Designing a nanobody against a Frankia helix-turn-helix domain

An arginine on a loop, just past a helix bearing acidic side chains, is the most distinctive residue of this site on a helix-turn-helix domain from Frankia. It places positive charge close to negative charge, with leucines and alanines offering a nonpolar surface nearby. All structures and binding effects here come from evaluating computer-modelled interfaces, and none was measured.

The target sequence is MNTEQAQSTEADSLLTPGEFADALRVDVATVARWARNGDVDSIELPGGSRRYRRSTLAAILAGRSTTPDAA

The starting nanobody is QVQLQESGGGLVQAGGSLRLSCAASGSTSNFHTMGWYRQAPGKQRELVAAIFSTGITVYANSVKGRFTISRDNAANTVYLQMNSLKPEDTAVYYCNVGLKLGGGRYQDYWGQGTQVTVSS

Backbone model:
Amino acid sequence: MNTEQAQSTEADSLLTPGEFADALRVDVATVARWARNGDVDSIELPGGSRRYRRSTLAAILAGRSTTPDAA
Amino acid sequence: QVQLQESGGGLVQAGGSLRLSCAASGSTSNFHTMGWYRQAPGKQRELVAAIFSTGITVYANSVKGRFTISRDNAANTVYLQMNSLKPEDTAVYYCNVGLKLGGGRYQDYWGQGTQVTVSS
Repeated sequence: MNTEQAQSTEADSLLTPGEFADALRVDVATVARWARNGDVDSIELPGGSRRYRRSTLAAILAGRSTTPDAA
Repeated sequence: QVQLQESGGGLVQAGGSLRLSCAASGSTSNFHTMGWYRQAPGKQRELVAAIFSTGITVYANSVKGRFTISRDNAANTVYLQMNSLKPEDTAVYYCNVGLKLGGGRYQDYWGQGTQVTVSS
């Protein structure tokens, strides 16, 4: 029996700081600084850790300017 | 050094579907990021969808619910299933792959682009 490997497309699941930082190609300390400064939306959990919405990640990536690279 | 081979573009009627493919080859595999961007005449290139090695996916709001990105890590191939196409989806679609080099550094590679034209 083959359990299909469906494309997982959760609408607005939460990301850990590590997952969020890795997707944006920055270190976790940078993401933490952004959140403390209010530069990025985050959800602060009891105990002080943070989570980030997938929609927030998409918005940041969509706002980045890109051009084709030959390299 | 990475080479990208795109396929699947073309002309389609509004409401139709297309499936884009992009195969990456070279001296490395298991890319950190694979994705699709598009550029319509007179507009800046914009993100359509991306999928990460972790399986995390992201979509532009304009395509959410209509487009699905997936990757086949064994084949180093990323796919974009485009359903319910609209004339405003007309653009050149570019494959992008990102390779993690280590030391916090990344190298991006881009395809030549494939035209998608959606007629009304």

Numbering runs sequentially along each chain and follows no antibody scheme. At the start, binder D108 forms a salt bridge with that arginine, target R25, and binder Y106 rests against it. Binder K100 and H32 engage target D22. In CDR2, binder F52, I56 and V58 cover a largely nonpolar patch, while T57 hydrogen-bonds to target R54. Each variant carries mutations in the binder and is compared with the working design, the best so far.

R105I with D108R is predicted to weaken binding greatly. Binder R105 has no stable contact to lose, but the mutation at 108 reverses the charge facing target R25. Repulsion is a plausible cause, although the variant cannot be placed reliably on the target.

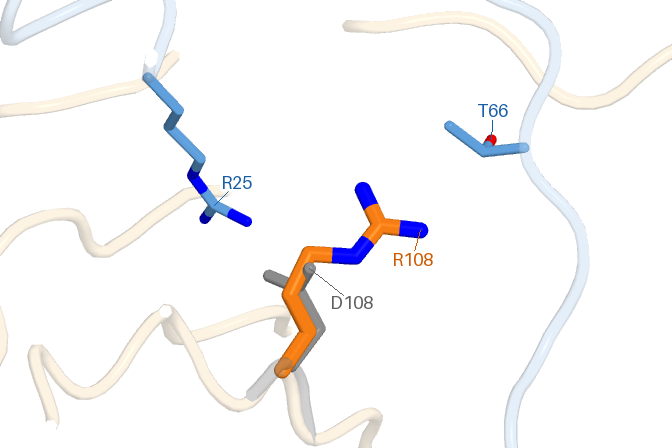
D108R near target R25 and T66, overlaid on the earlier pose, with the old side chain gray, the new one orange and target residues blue. Each close-up shows one of several predicted models, with close polar atoms joined by dashes; the discussion ignores those that don't recur across predictions.

S53D with T57A is also predicted to bind much more weakly. Binder S53 makes no consistent contact, whereas T57 hydrogen-bonds to target R54 through both backbone and side chain. Alanine lacks the hydroxyl, but with no dependable model of this complex, neither mutation can be singled out.

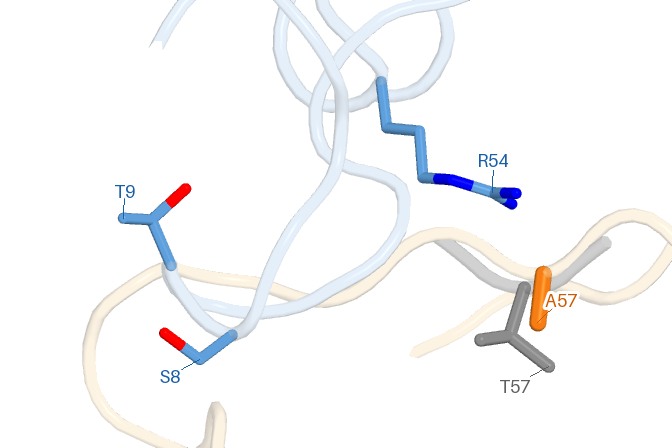
T57A with target S8, T9 and R54.

With T57A and Q107R, predicted binding is sharply reduced. The hydroxyl facing target R54 is again removed, while binder Q107 has no regular partner. The variant's position is uncertain, so its new contacts are unknown.

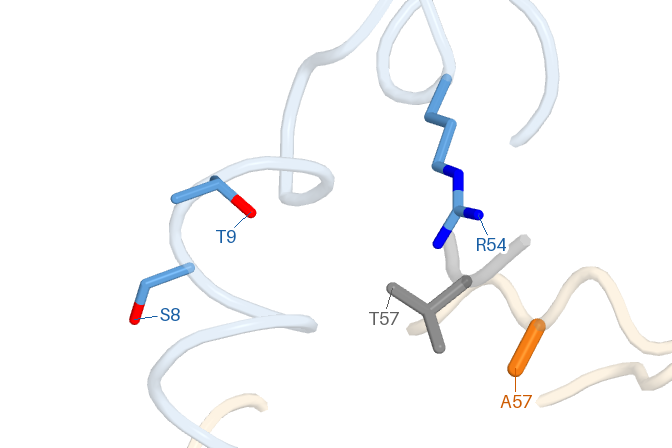
T57A beside target R54, S8 and T9.

K100R with Q107R is predicted to strengthen binding, and both mutations enter the working design. Binder R100 keeps the salt bridge to target D22, and R107, like the glutamine before it, makes no lasting contact. Arginine's broad, flat charged group may suit the carboxylate better than lysine's amine does, but the contacts do not reveal which mutation helps.

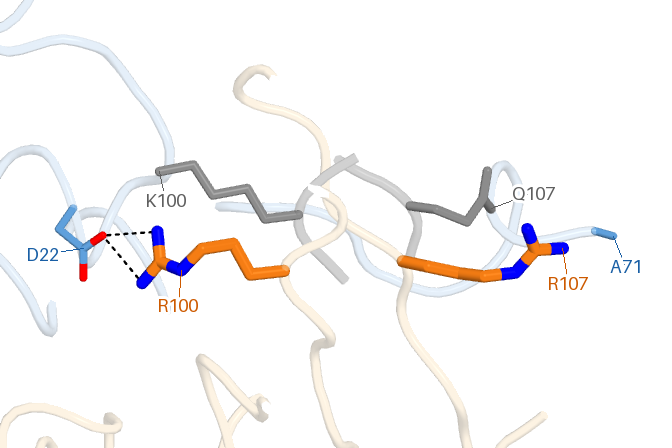
K100R and Q107R with target D22 and A71.

S29F with T57A is predicted to weaken binding severely. Binder S29 in CDR1 has no steady partner, and T57 gives up its hydroxyl bond to target R54. No reliable pose emerges to show where the added phenylalanine goes.

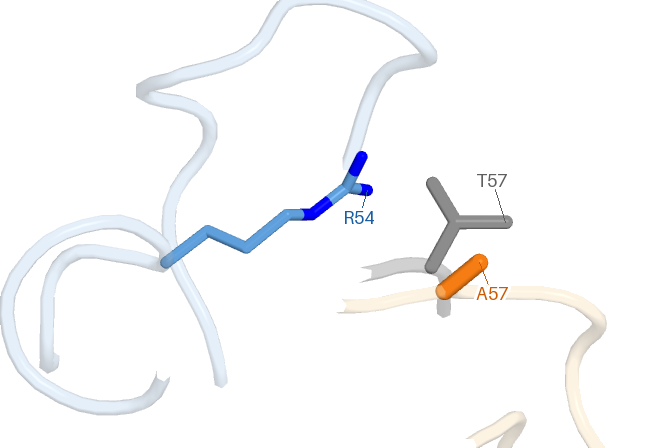
T57A and target R54.

S53D and T57A, now tried alongside R100 and R107, again leave predicted binding greatly reduced. The pair adds a charge at a noncontacting position and removes the hydroxyl facing target R54. The binder's new arginines do not rescue it, and its placement remains unclear.

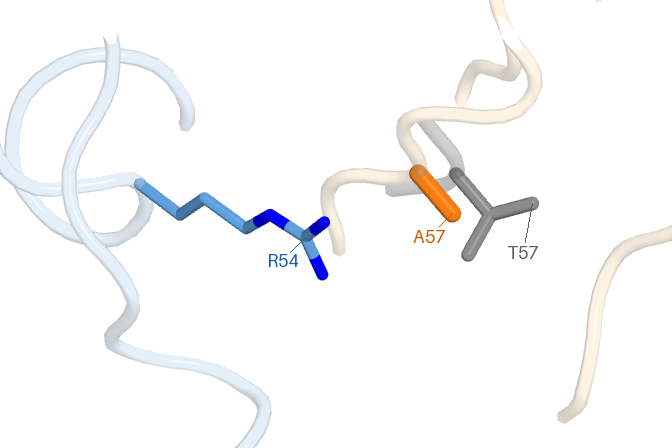
T57A next to target R54.

The H32W and T57Q variant is predicted to bind far more weakly. Binder H32 hydrogen-bonds to the backbone and side chain of target D22 and lies against A23. Tryptophan may be too bulky there, and glutamine may be too long to reproduce threonine's bond to target R54. Without a trustworthy pose, both ideas remain inferences.

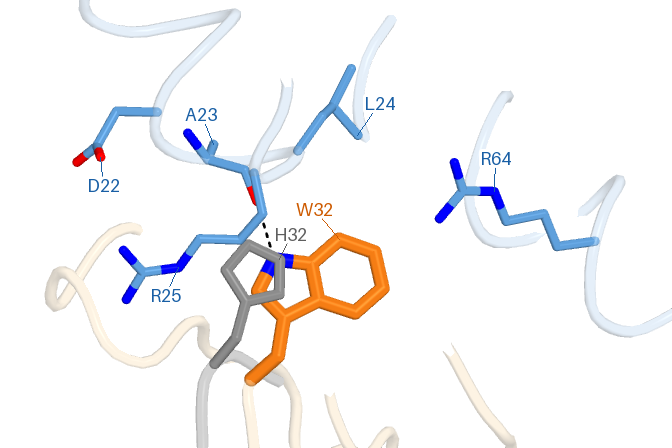
H32W among target D22, A23, L24, R25 and R64.

I56Q with T57Q is predicted to weaken binding greatly. Binder I56 ordinarily sits against target L15 and E19, and T57 bonds to R54. Flexible, polar glutamines could disturb both the packing and the shape of CDR2, and the model finds no convincing arrangement for them.

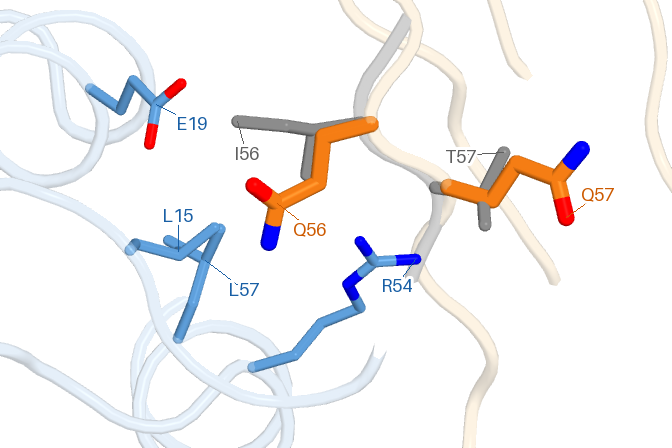
I56Q and T57Q overlaid on the earlier pose, with target L15, E19, R54 and L57.

For V58L with Y106F, predicted binding is much reduced. Binder V58 nestles against target L57 and A58, and Y106 against R25, but the variant has no well-defined pose. Both mutations are conservative, yet leucine could crowd the target helix, and phenylalanine drops a hydroxyl.

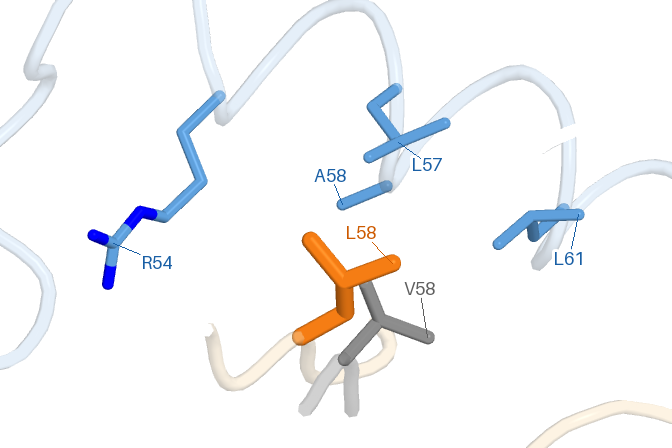
V58L with target R54, L57, A58 and L61.

F52Y with Y106F leaves predicted binding essentially unchanged, and the pair is not kept. Binder Y52 still touches target A23 and gains a hydrogen bond to its backbone, but loses contact with L61, while binder H32 loses contact with A23. These changes may cancel. Binder F106 still lies against target R25, which makes V58L the likelier problem in the preceding variant.

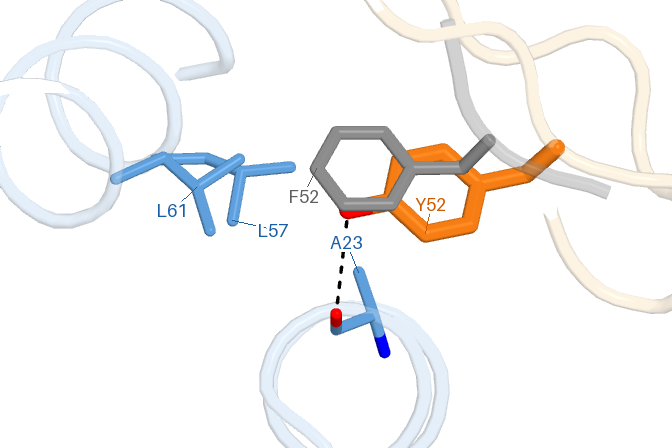
F52Y with target A23, L57 and L61.

F52I with Y106F is predicted to bind more weakly. Binder F106 again maintains contact with target R25, while I52 retains A23 but no longer reaches L61. This variant differs from the previous one only at 52, which suggests that an aromatic ring serves there better than a smaller, branched side chain.

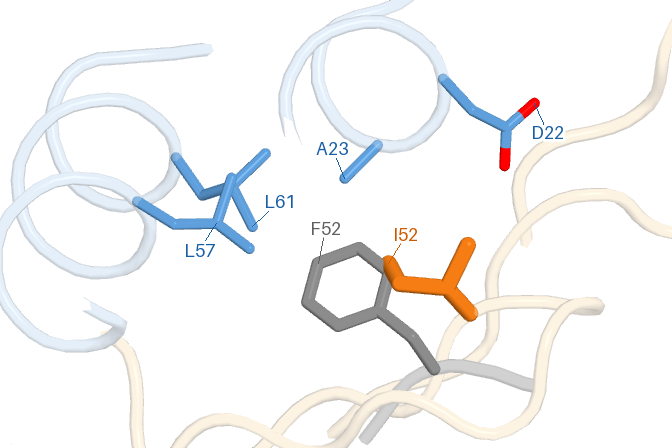
F52I with target D22, A23, L57 and L61.

F52S with T54I is predicted to weaken binding. Serine removes the ring spanning target A23 and L61, and isoleucine replaces a threonine that only grazes target D22. Lost nonpolar packing would fit the other results at 52, though this pose is too uncertain to confirm it.

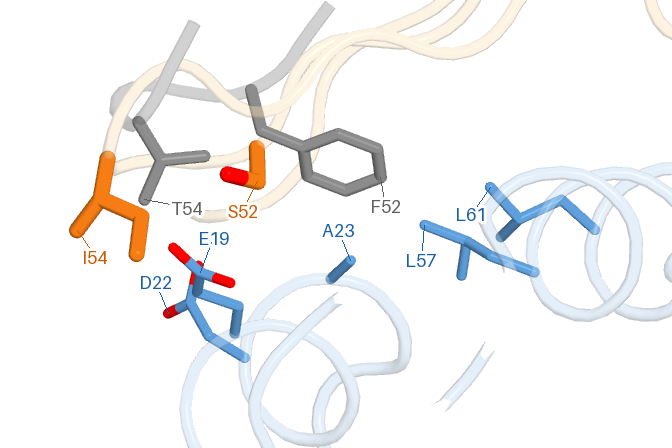
F52S and T54I with target E19, D22, A23, L57 and L61.

With I56L and Y106F, predicted binding stays about the same, so the working design stands. Binder L56 keeps target L15 and trades E19 for R54, while F106 stays against R25. Position 56 apparently accepts another nonpolar shape of the same size.

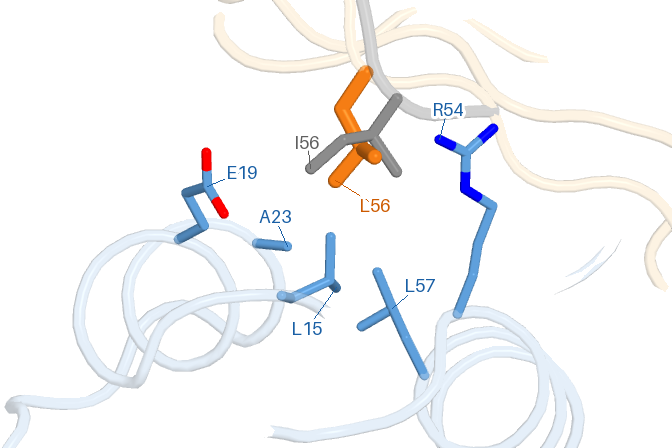
I56L with target L15, E19, A23, R54 and L57.

T33S with T57A is predicted to bind more tightly, and both mutations are carried forward. Where binder T33 only brushes target R25, S33 forms a hydrogen bond to it. Binder A57 bonds to target R54 through its backbone, although H32 loses its packing against D22. The hydroxyl at 57 is therefore dispensable here. The new bond to R25 may compensate for it, but the contacts do not fully explain why the earlier T57A variants fare so differently.

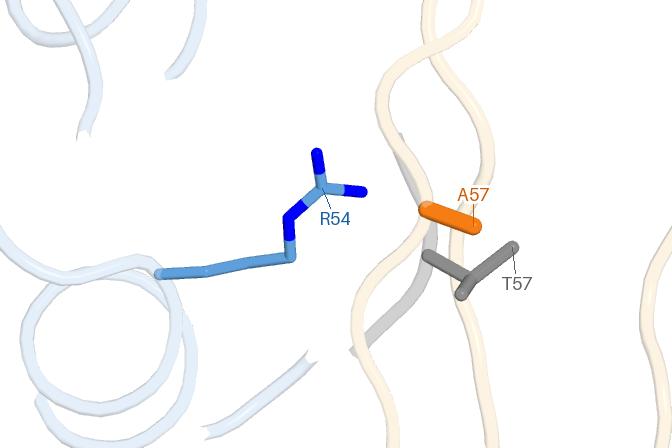
T57A shown with target R54.

H32N with R107Q is predicted to weaken binding sharply. Binder H32 now bonds to the backbone of target D22 and touches A23 and R25, whereas R107 has no persistent contact. The variant cannot be positioned confidently. Since larger and smaller replacements both accompany losses, histidine may fit particularly well, though neither is tested alone.

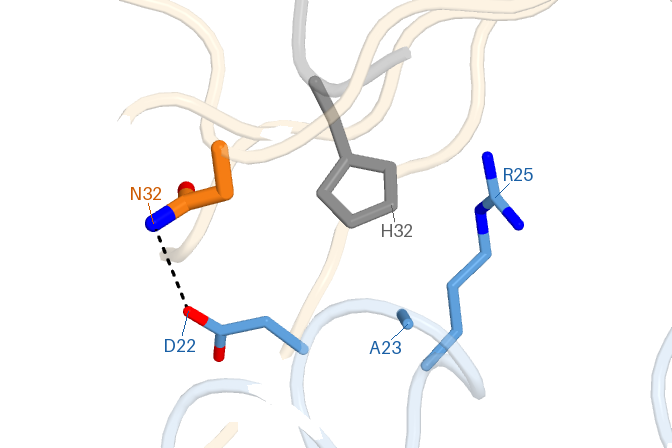
H32N with target D22, A23 and R25.

With R100N and D108E, predicted binding is greatly reduced. Asparagine removes the charge that pairs with target D22, while glutamate keeps the charge facing target R25 but carries it on a longer side chain. Both salt bridges may suffer, and there is no reliable pose to separate the effects.

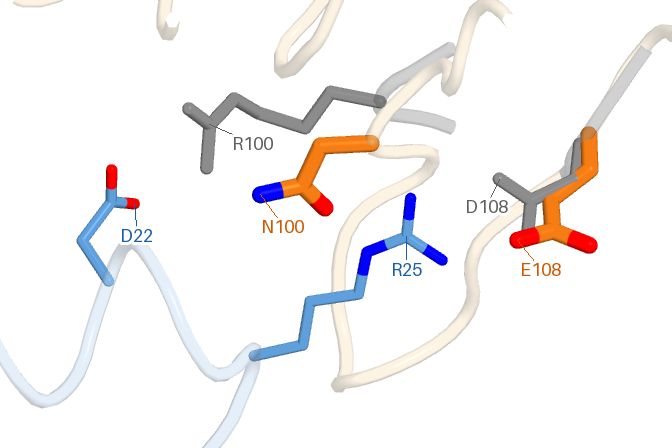
D108E and R100N overlaid on the earlier pose, with target D22 and R25.

S53D with Y59W is predicted to strengthen binding, and the pair joins the working design. Binder Y59 only skims target E10 and A58, whereas the larger W59 lies against A6, Q7, S8, E10 and R54. The pose shifts, binder A57 loses its backbone bond to target R54, and D53 sits near the like-charged target D22. The broader packing plausibly outweighs these costs, but neither mutation is isolated.

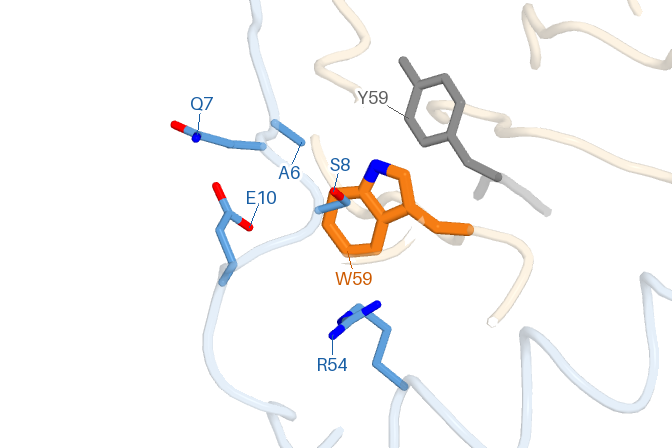
Y59W with target A6, Q7, S8, E10 and R54.

The best design overall carries T33S, S53D, T57A, Y59W, K100R and Q107R. It is predicted to bind far more tightly than the start, with moderate confidence in the modelled interface.

Its sequence is QVQLQESGGGLVQAGGSLRLSCAASGSTSNFHSMGWYRQAPGKQRELVAAIFDTGIAVWANSVKGRFTISRDNAANTVYLQMNSLKPEDTAVYYCNVGLRLGGGRYRDYWGQGTQVTVSS

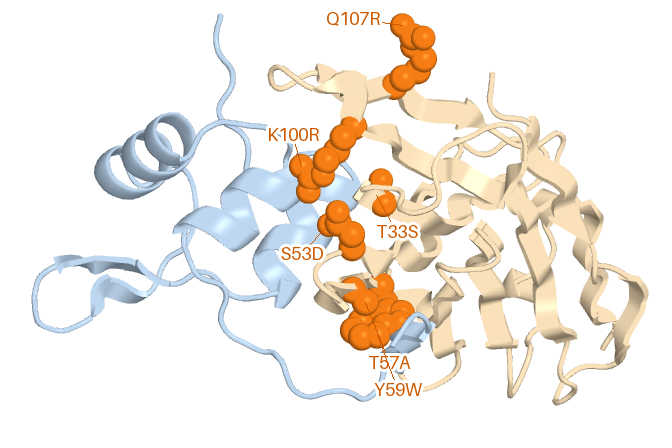
The final complex, with the target pale blue, the binder pale orange and side chains that differ from the start as orange spheres.

The predictions favor a binder that matches the neighboring charges on this target, with arginine at 100 for target D22 and aspartate at 108 for target R25. Histidine at 32, serine at 33 and an aromatic ring at 106 support these pairs. Over the nonpolar patch, they favor an aromatic residue at binder position 52, isoleucine or leucine at 56, and valine at 58. In the final model, binder W59 covers part of the target's N-terminal segment, while framework residues F67, I69, R71 and N73 pair backbone to backbone with target S8, A6, E4 and N2.

The predictions argue against reversing the charge at binder position 108, removing it at 100, replacing H32, losing the ring at 52, enlarging 58, or placing glutamine at 56 or 57. Alanine at 57 is favored only in designs that also carry S33. Because the mutations come in pairs, each preference is an inference that may depend on the surrounding sequence.